Side-chain replacements in a nanobody against dihydrofolate reductase

The target was dihydrofolate reductase from an uncultured bacterium.

Target sequence: MIAIVVAMDKNRAIGAENKIPWRIKSDLIRLSRLTRGNVVILGRKSFDSMVWYYDKSGKRMPGAQYIVVTRNSAYKPARDNAQVAHSVQGAIALAQSLGSTICVIGGGSIFDATLPYADVIYLTEVQTSIKDEVDAYFPELDPTEWREVSREHHRKNEQDQYDTEEIVLERV

Starting nanobody, numbered sequentially along the chain: EVQLVESGGGLVQAGESLRLSCAASGSLIGLLAMGWYRQPPGKQREGVAAIRNDGSLVYAESVKGRFAISKANAKNTVYLQMNSLRPEDTAVYYCKVRTIPGTYWGQGTQVTVSS

This is the structural model for those sequences.
């Protein structure tokens, strides 16, 4: 199973001013839970950001294996359980050889390229509309291929900027 | 290159059963999923059921408990058992196979359920 895990605003915005435009601890916890023990595909920038975050916290990164997509042949990922792939098709083929559950966690160009291969989308809809300059969007979904199978509202807590909707979409 | 041959459609009365089959010729290298879509008269094509490469199953809500998808790996064949058929199940049914290199469609088989 190939799953995309993504957080976006009401207009499919996933980034603004070269960063994630919100702070929602509950979504980071969901991301960790969904990726735990699975094969994870992501871009180099996203992987380097995760390494920085987990190095500061001292916690172990949740994925069992990471596949970092980059065209840079000299790139060496800063984890023993990480491998490089130079294309999305190569990354998916490698991921299928390593495990049965594969999580794609971004960024925007990786989402665009991996959407044709995905079976499931774990979508967090952040209950806001970004008013600054958006620099990345999640692609529009074909409603004839994607069906909403669940939706759950989550009220923000002290560590969340906004309420969220947890939505599961399946390709049928 | 993959080619799909569908069979098993026809005319039946409400409450009866049909079994569709789709035989895939060629190698299914990089298989993602095998399944069925349908297009009811005057409506958009919709997903019915799929079996993913990891063996997990997905069904449209309207067919859960009535339809069952299965696969014969040795024959590269996917089946759709359709039980308790209703007039609203009337459609052209299409086999669909998704692979890393590409997506393949059958020619479609008509299923007509009379009251």
């Amino acid at each position: 199973m190939i799953a995309i895990v993504v957080a976006m605003d009401k207009n499919r915005a996933i980034g603004a001013e070269n960063k994630i435009p919100w702070r929602i601890k509950s979504d980071l916890i969901r991301l960790s839970r969904l990726t735990r023990g699975n094969v994870v595909i992501l871009g180099r920038k996203s992987f380097d950001s995760m390494v920085w975050y987990y190095d500061k916290s001292g916690k172990r990164m949740p994925g069992a294996q990471y596949i970092v997509v980059t065209r840079n042949s000299a790139y060496k990922p800063a984890r023993d359980n990480a491998q490089v792939a130079h294309s999305v098709q190569g990354a998916i083929a490698l991921a299928q050889s390593l495990g049965s559950t594969i999580c794609v966690i971004g960024g925007g160009s990786i989402f665009d390229a991996t959407l044709p291969y995905a079976d499931v989308i774990y979508l967090t809809e952040v209950q806001t509309s970004i008013k600054d300059e958006v620099d990345a969007y999640f692609p529009e979904l074909d409603p004839t291929e994607w069906r909403e199978v669940s939706r759950e509202h989550h009220r923000k807590n002290e560590q969340d900027q906004y309420d969220t909707e947890e939505i599961v979409l399946e390709r049928v | 290159e993959v080619q799909l041959v569908e069979s098993g459609g026809g005319l039946v009365q409400a409450g009866e059963s049909l079994r569709l089959s789709c035989a895939a010729s060629g190698s299914l290298i990089g298989l993602l999923a095998m399944g069925w879509y349908r297009q009811p008269p005057g409506k958009q094509r919709e997903g019915v059921a799929a079996i993913r490469n990891d063996g997990s199953l997905v069904y449209a809500e309207s067919v859960k408990g009535r339809f069952a998808i299965s696969k014969a790996n040795a024959k590269n064949t996917v089946y759709l058992q359709m039980n308790s058929l209703r007039p609203e199940d009337t459609a052209v049914y299409y086999c669909k196979v998704r692979t890393i290199p590409g997506t393949y469609w059958g020619q479609g088989t008509q299923v007509t359920v009379s009251s």

All structures and binding effects described here were predicted by computation, not measured.

Mutant 1. For L32A with R52P, the model predicted severely impaired binding. No reliable pose emerged. In CDR1, L32 had rested against target Y117, while R52 in CDR2 had touched target D119 and formed a salt bridge with E170. Alanine offers less nonpolar surface, and proline removes the charge and constrains the backbone, so either could have been responsible.

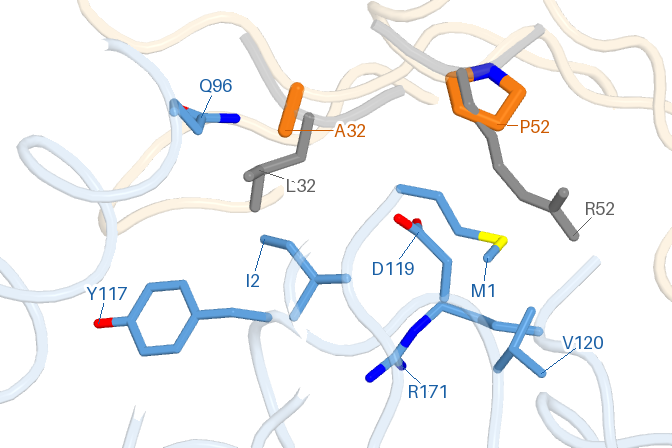
R52P and L32A overlaid on the earlier pose near target Y117 and D119, with old side chains gray, new ones orange and target residues blue. Only one of the repeated predictions is pictured each time, with dashes for its possible hydrogen bonds; the text counts only contacts that most of the models share.

Mutant 2. The L32R and R98Y mutant performed far worse in prediction than the working design, still the starting nanobody. It could not be placed with confidence. R98 in CDR3 had formed a salt bridge with target D119 and a hydrogen bond to the P116 backbone. Tyrosine cannot supply that charge, while arginine at 32 put a charge where leucine had met an aromatic ring. Their effects could not be separated.

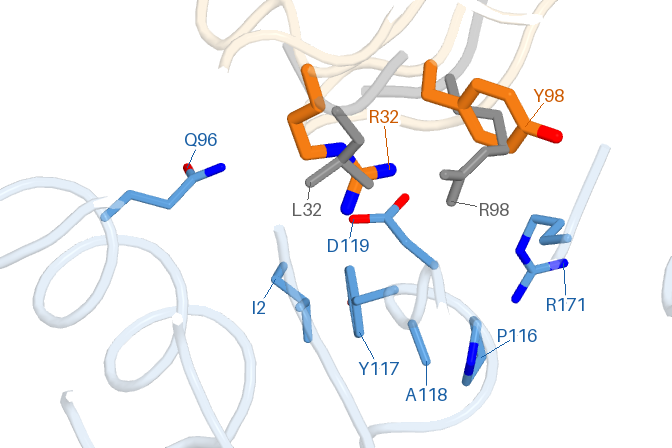
L32R and R98Y overlaid on the earlier pose near target P116, Y117 and D119.

Mutant 3. With I100L present, the predicted hold on the target stayed about the same. This CDR3 isoleucine had lain against target Q89, I92, A93 and Y117. Leucine kept the last three contacts and met Q89 through a backbone hydrogen bond, suggesting that this largely nonpolar patch accepted either shape. The working design kept I100.

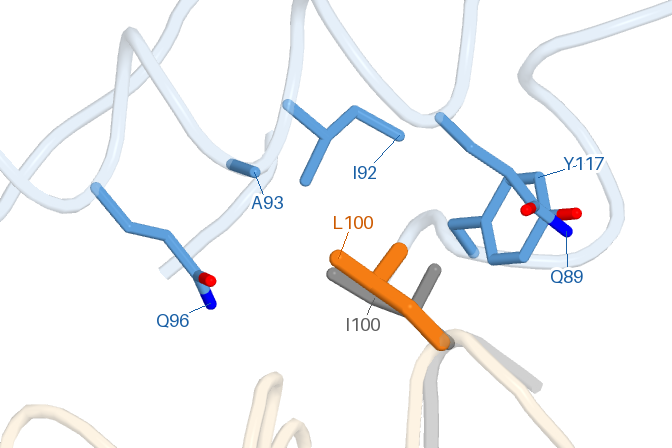
I100L beside target Q89, I92, A93 and Y117.

Mutant 4. Swapping in L32M and I100L gave a much weaker predicted binder. The contacts of both positions, including those with target Y117, could no longer be assigned reliably. Since I100L alone had been tolerated, suspicion fell on the longer, more flexible methionine, or on the combination.

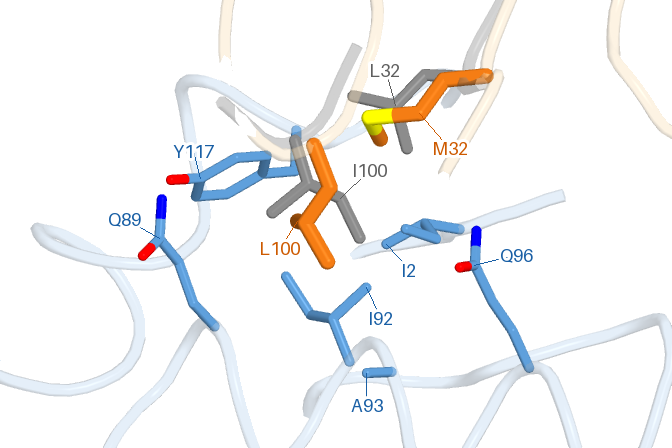
L32M and I100L near target I2, I92, A93 and Y117.

Mutant 5. The modelled result for V58Y with R98Y was greatly impaired binding. No dependable pose was found. V58 in CDR2 had made a compact nonpolar contact with the target's last residue, V172. A tyrosine there may have been too bulky, but the mutant also lacked the R98 charge that paired with target D119.

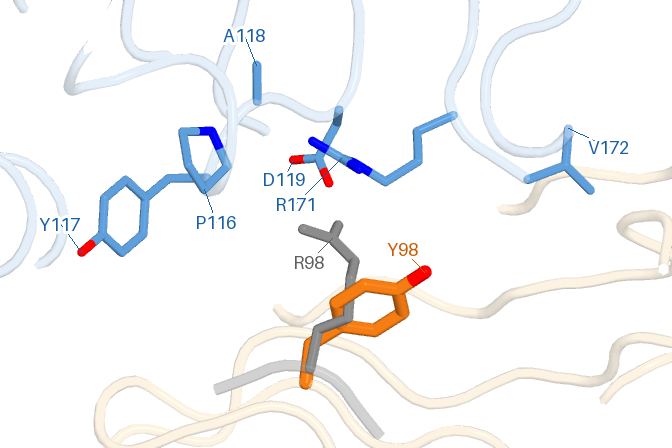
R98Y overlaid on the earlier pose near target D119, R171 and V172.

Mutant 6. The D54S mutant fell below the working design in predicted binding. D54 in CDR2 had leaned on target M1 and hydrogen-bonded to its backbone, whereas serine made no lasting contact. Serine can form hydrogen bonds, but it probably lacked the reach or charge to replace the carboxylate.

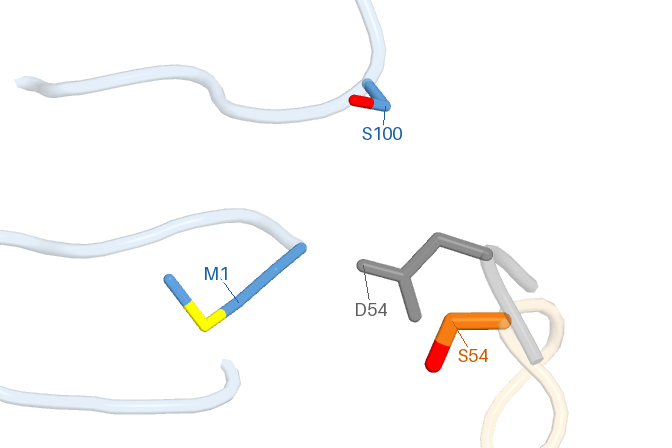
D54S beside target M1 and S100.

Mutant 7. With L32I in place, the hold on the target was predicted to tighten. Leucine had touched only target Y117, while isoleucine also reached I2. The two side chains are the same size, but isoleucine branches closer to the backbone, which apparently suited the space between these residues. This mutant became the working design.

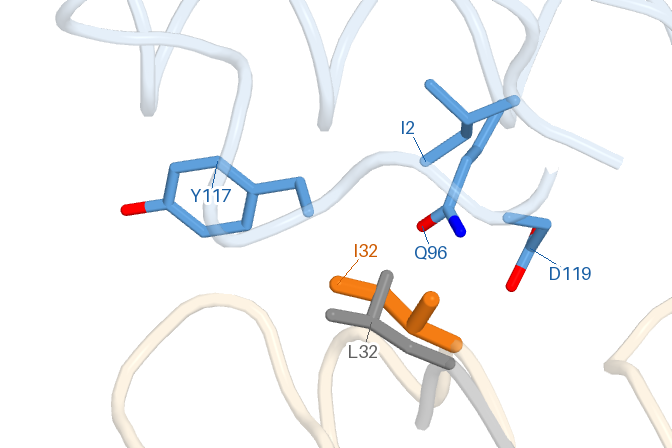
L32I beside target I2 and Y117.

Mutant 8. Introducing N53R left the nanobody a far weaker predicted binder. N53 in CDR2 had only grazed target Q96, and the arginine mutant had no trustworthy pose. Losing so slight a contact did not explain so large a drop. The replacement was set aside.

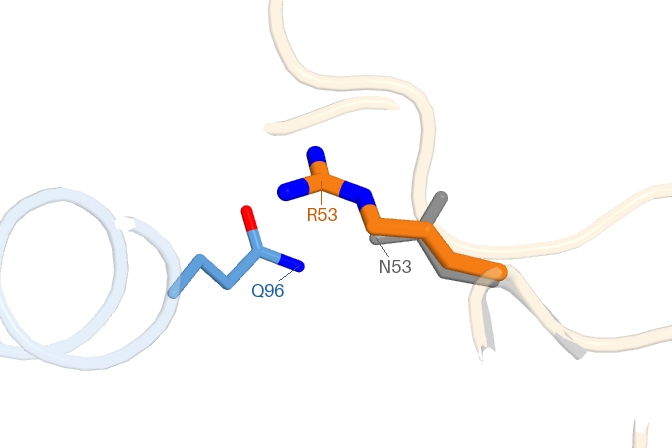
N53R overlaid on the earlier pose near target Q96.

Mutant 9. For I29P, the model returned essentially unaltered binding. Neither isoleucine nor proline at this CDR1 position kept in contact with the target, and the loop seemed to tolerate the more rigid residue. The working design stayed as it was.

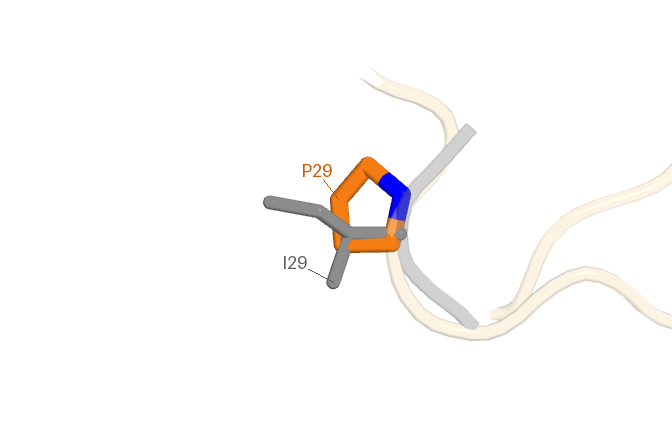
I29P, with no target residue close enough to be drawn.

Mutant 10. The mutant combining I29P and K96R outperformed the working design in prediction. P29 again made no lasting contact. In the working design, K96 in CDR3 only brushed target E145, but arginine formed a salt bridge with it and a hydrogen bond to the V172 backbone. Its longer reach and extra hydrogen-bond donors apparently outweighed the nearby positive charge of target R171 and the loss of framework Y37's packing against V172. As I29P alone had been neutral, K96R was the likely source of the gain. Both replacements were carried forward.

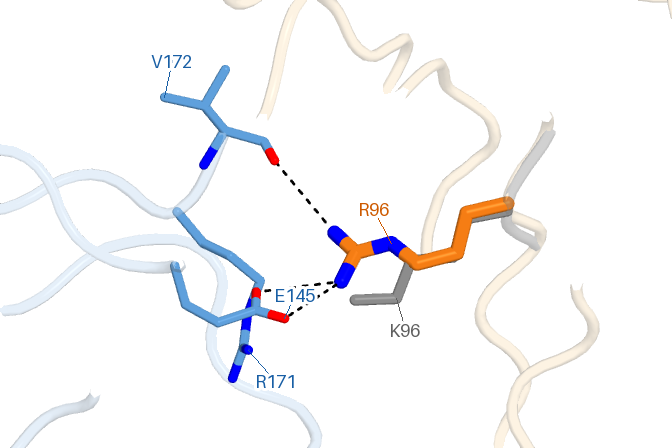
K96R beside target E145, R171 and V172.

Mutant 11. With L31Q present, the computed grip on the target held roughly steady. This CDR1 position hydrogen-bonded to target Q96 through its own backbone both before and after, which probably explained why the side chain mattered little. Binder I100 gained a backbone hydrogen bond to target Y117, without evident benefit. L31 was retained.

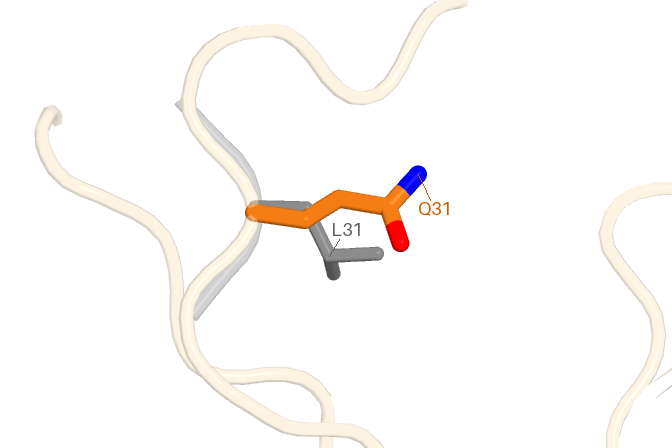
L31Q, with no target residue close enough to be drawn.

Mutant 12. Swapping in R98K produced a much weaker predicted binder. Arginine had paired with target D119 and lain against R171. Lysine hydrogen-bonded to the P116 backbone but lost both of those interactions, while remaining near the like charge of R171. Binder R96 also lost its salt bridge to target E145. Positive charge alone was evidently not enough, and the site seemed to need arginine's broad, flat guanidinium group.

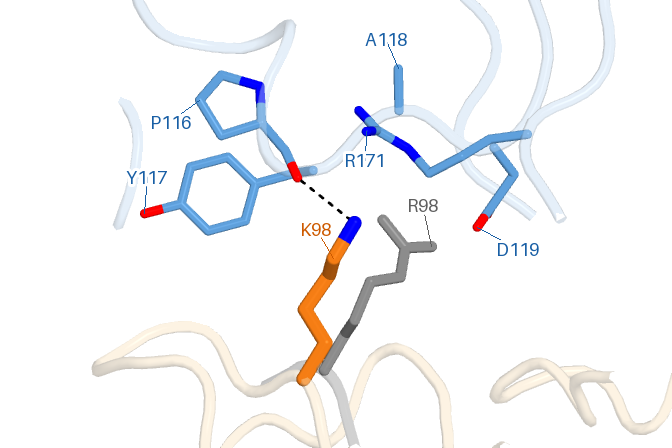
R98K beside target P116, D119 and R171.

Mutant 13. The prediction for R52M was sharply impaired binding. Arginine had rested against target D119, whereas methionine touched V172 and the nanobody adopted a different pose. A long but uncharged side chain apparently could not maintain the original arrangement beside the acidic D119 and E170.

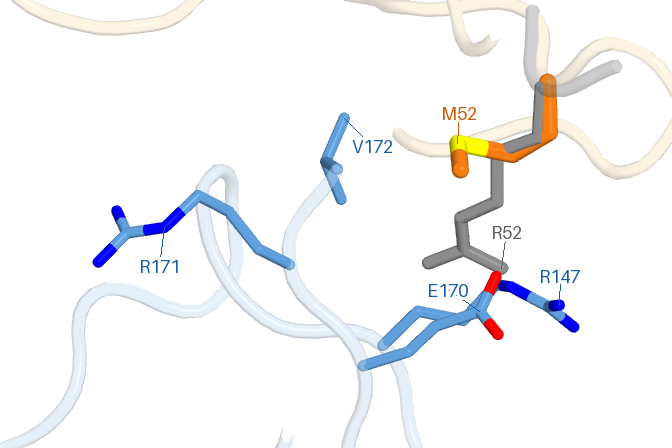
R52M near target E170, R171 and V172, with the earlier binder overlaid on the new pose.

Mutant 14. This time, the N53R mutant did better than the working design in prediction. Where asparagine had scarcely reached target Q96, the longer arginine settled against it. The same replacement had been very damaging in mutant 8, before I29P and K96R were present. Those may have steadied the pose enough to accommodate it, though the contacts did not establish why the outcome reversed. N53R joined the working design.

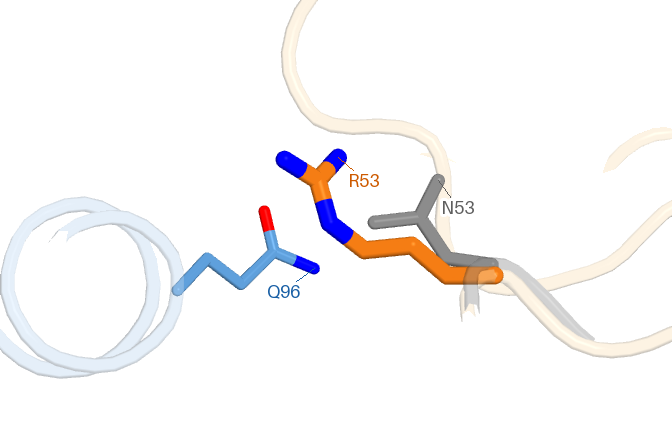
N53R beside target Q96.

Mutant 15. With D54V in place, the modelled hold on the target loosened drastically. No credible pose remained. Valine's side chain cannot reproduce aspartate's hydrogen bond to the backbone of target M1. Together with the milder loss from serine, this suggested a need for a polar group with sufficient reach.

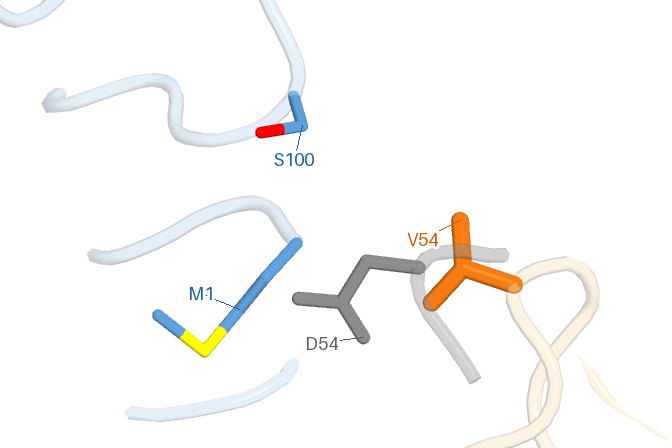
D54V near target M1 and S100.

Mutant 16. Putting in R98A made the nanobody a far weaker predicted binder. Its position on the target became uncertain. In the working design, R98 had hydrogen-bonded to the backbones of target Y117 and A118, paired with D119 and lain against R171. A methyl group could provide none of this, supporting the idea that R98 anchored the interface.

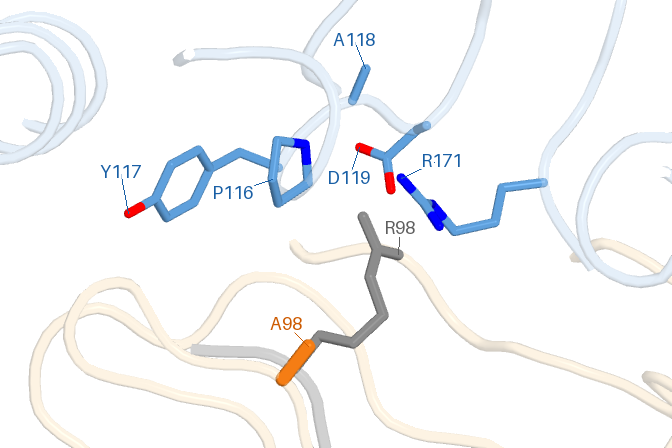
R98A overlaid on the earlier pose near target Y117, A118, D119 and R171.

The best design was mutant 14, which carried I29P, L32I, N53R and K96R. It had a confidently modelled interface and was predicted to bind far better than the starting nanobody.

Final sequence: EVQLVESGGGLVQAGESLRLSCAASGSLPGLIAMGWYRQPPGKQREGVAAIRRDGSLVYAESVKGRFAISKANAKNTVYLQMNSLRPEDTAVYYCRVRTIPGTYWGQGTQVTVSS

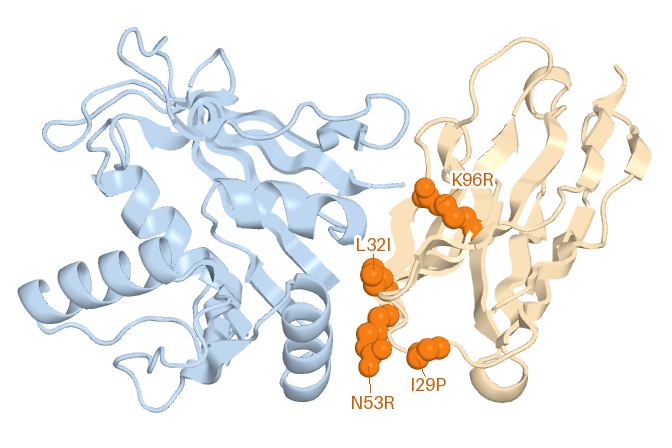
The final complex, with the target pale blue, the binder pale orange and side chains that differ from the start as orange spheres.

The predictions for this target favored arginines facing its acidic residues: binder R98 at D119, R52 at D119 and E170, and R96 at E145. They also favored D54 at the backbone of target M1. Branched nonpolar side chains suited the hydrophobic patches, with isoleucine at 32 against target I2 and Y117, and isoleucine or leucine at 100 against I92 and A93. Binder V58 rested on target E170 and V172 but was never varied alone. Arginine at 53, against target Q96, helped only once P29 and R96 were present, while positions 29 and 31 tolerated the replacements tried.

The predictions argued against replacing R98, even with lysine, against removing the charge at 52, and against serine or valine at 54. Alanine, arginine and methionine at 32 also warranted caution, although each was tested only alongside another replacement.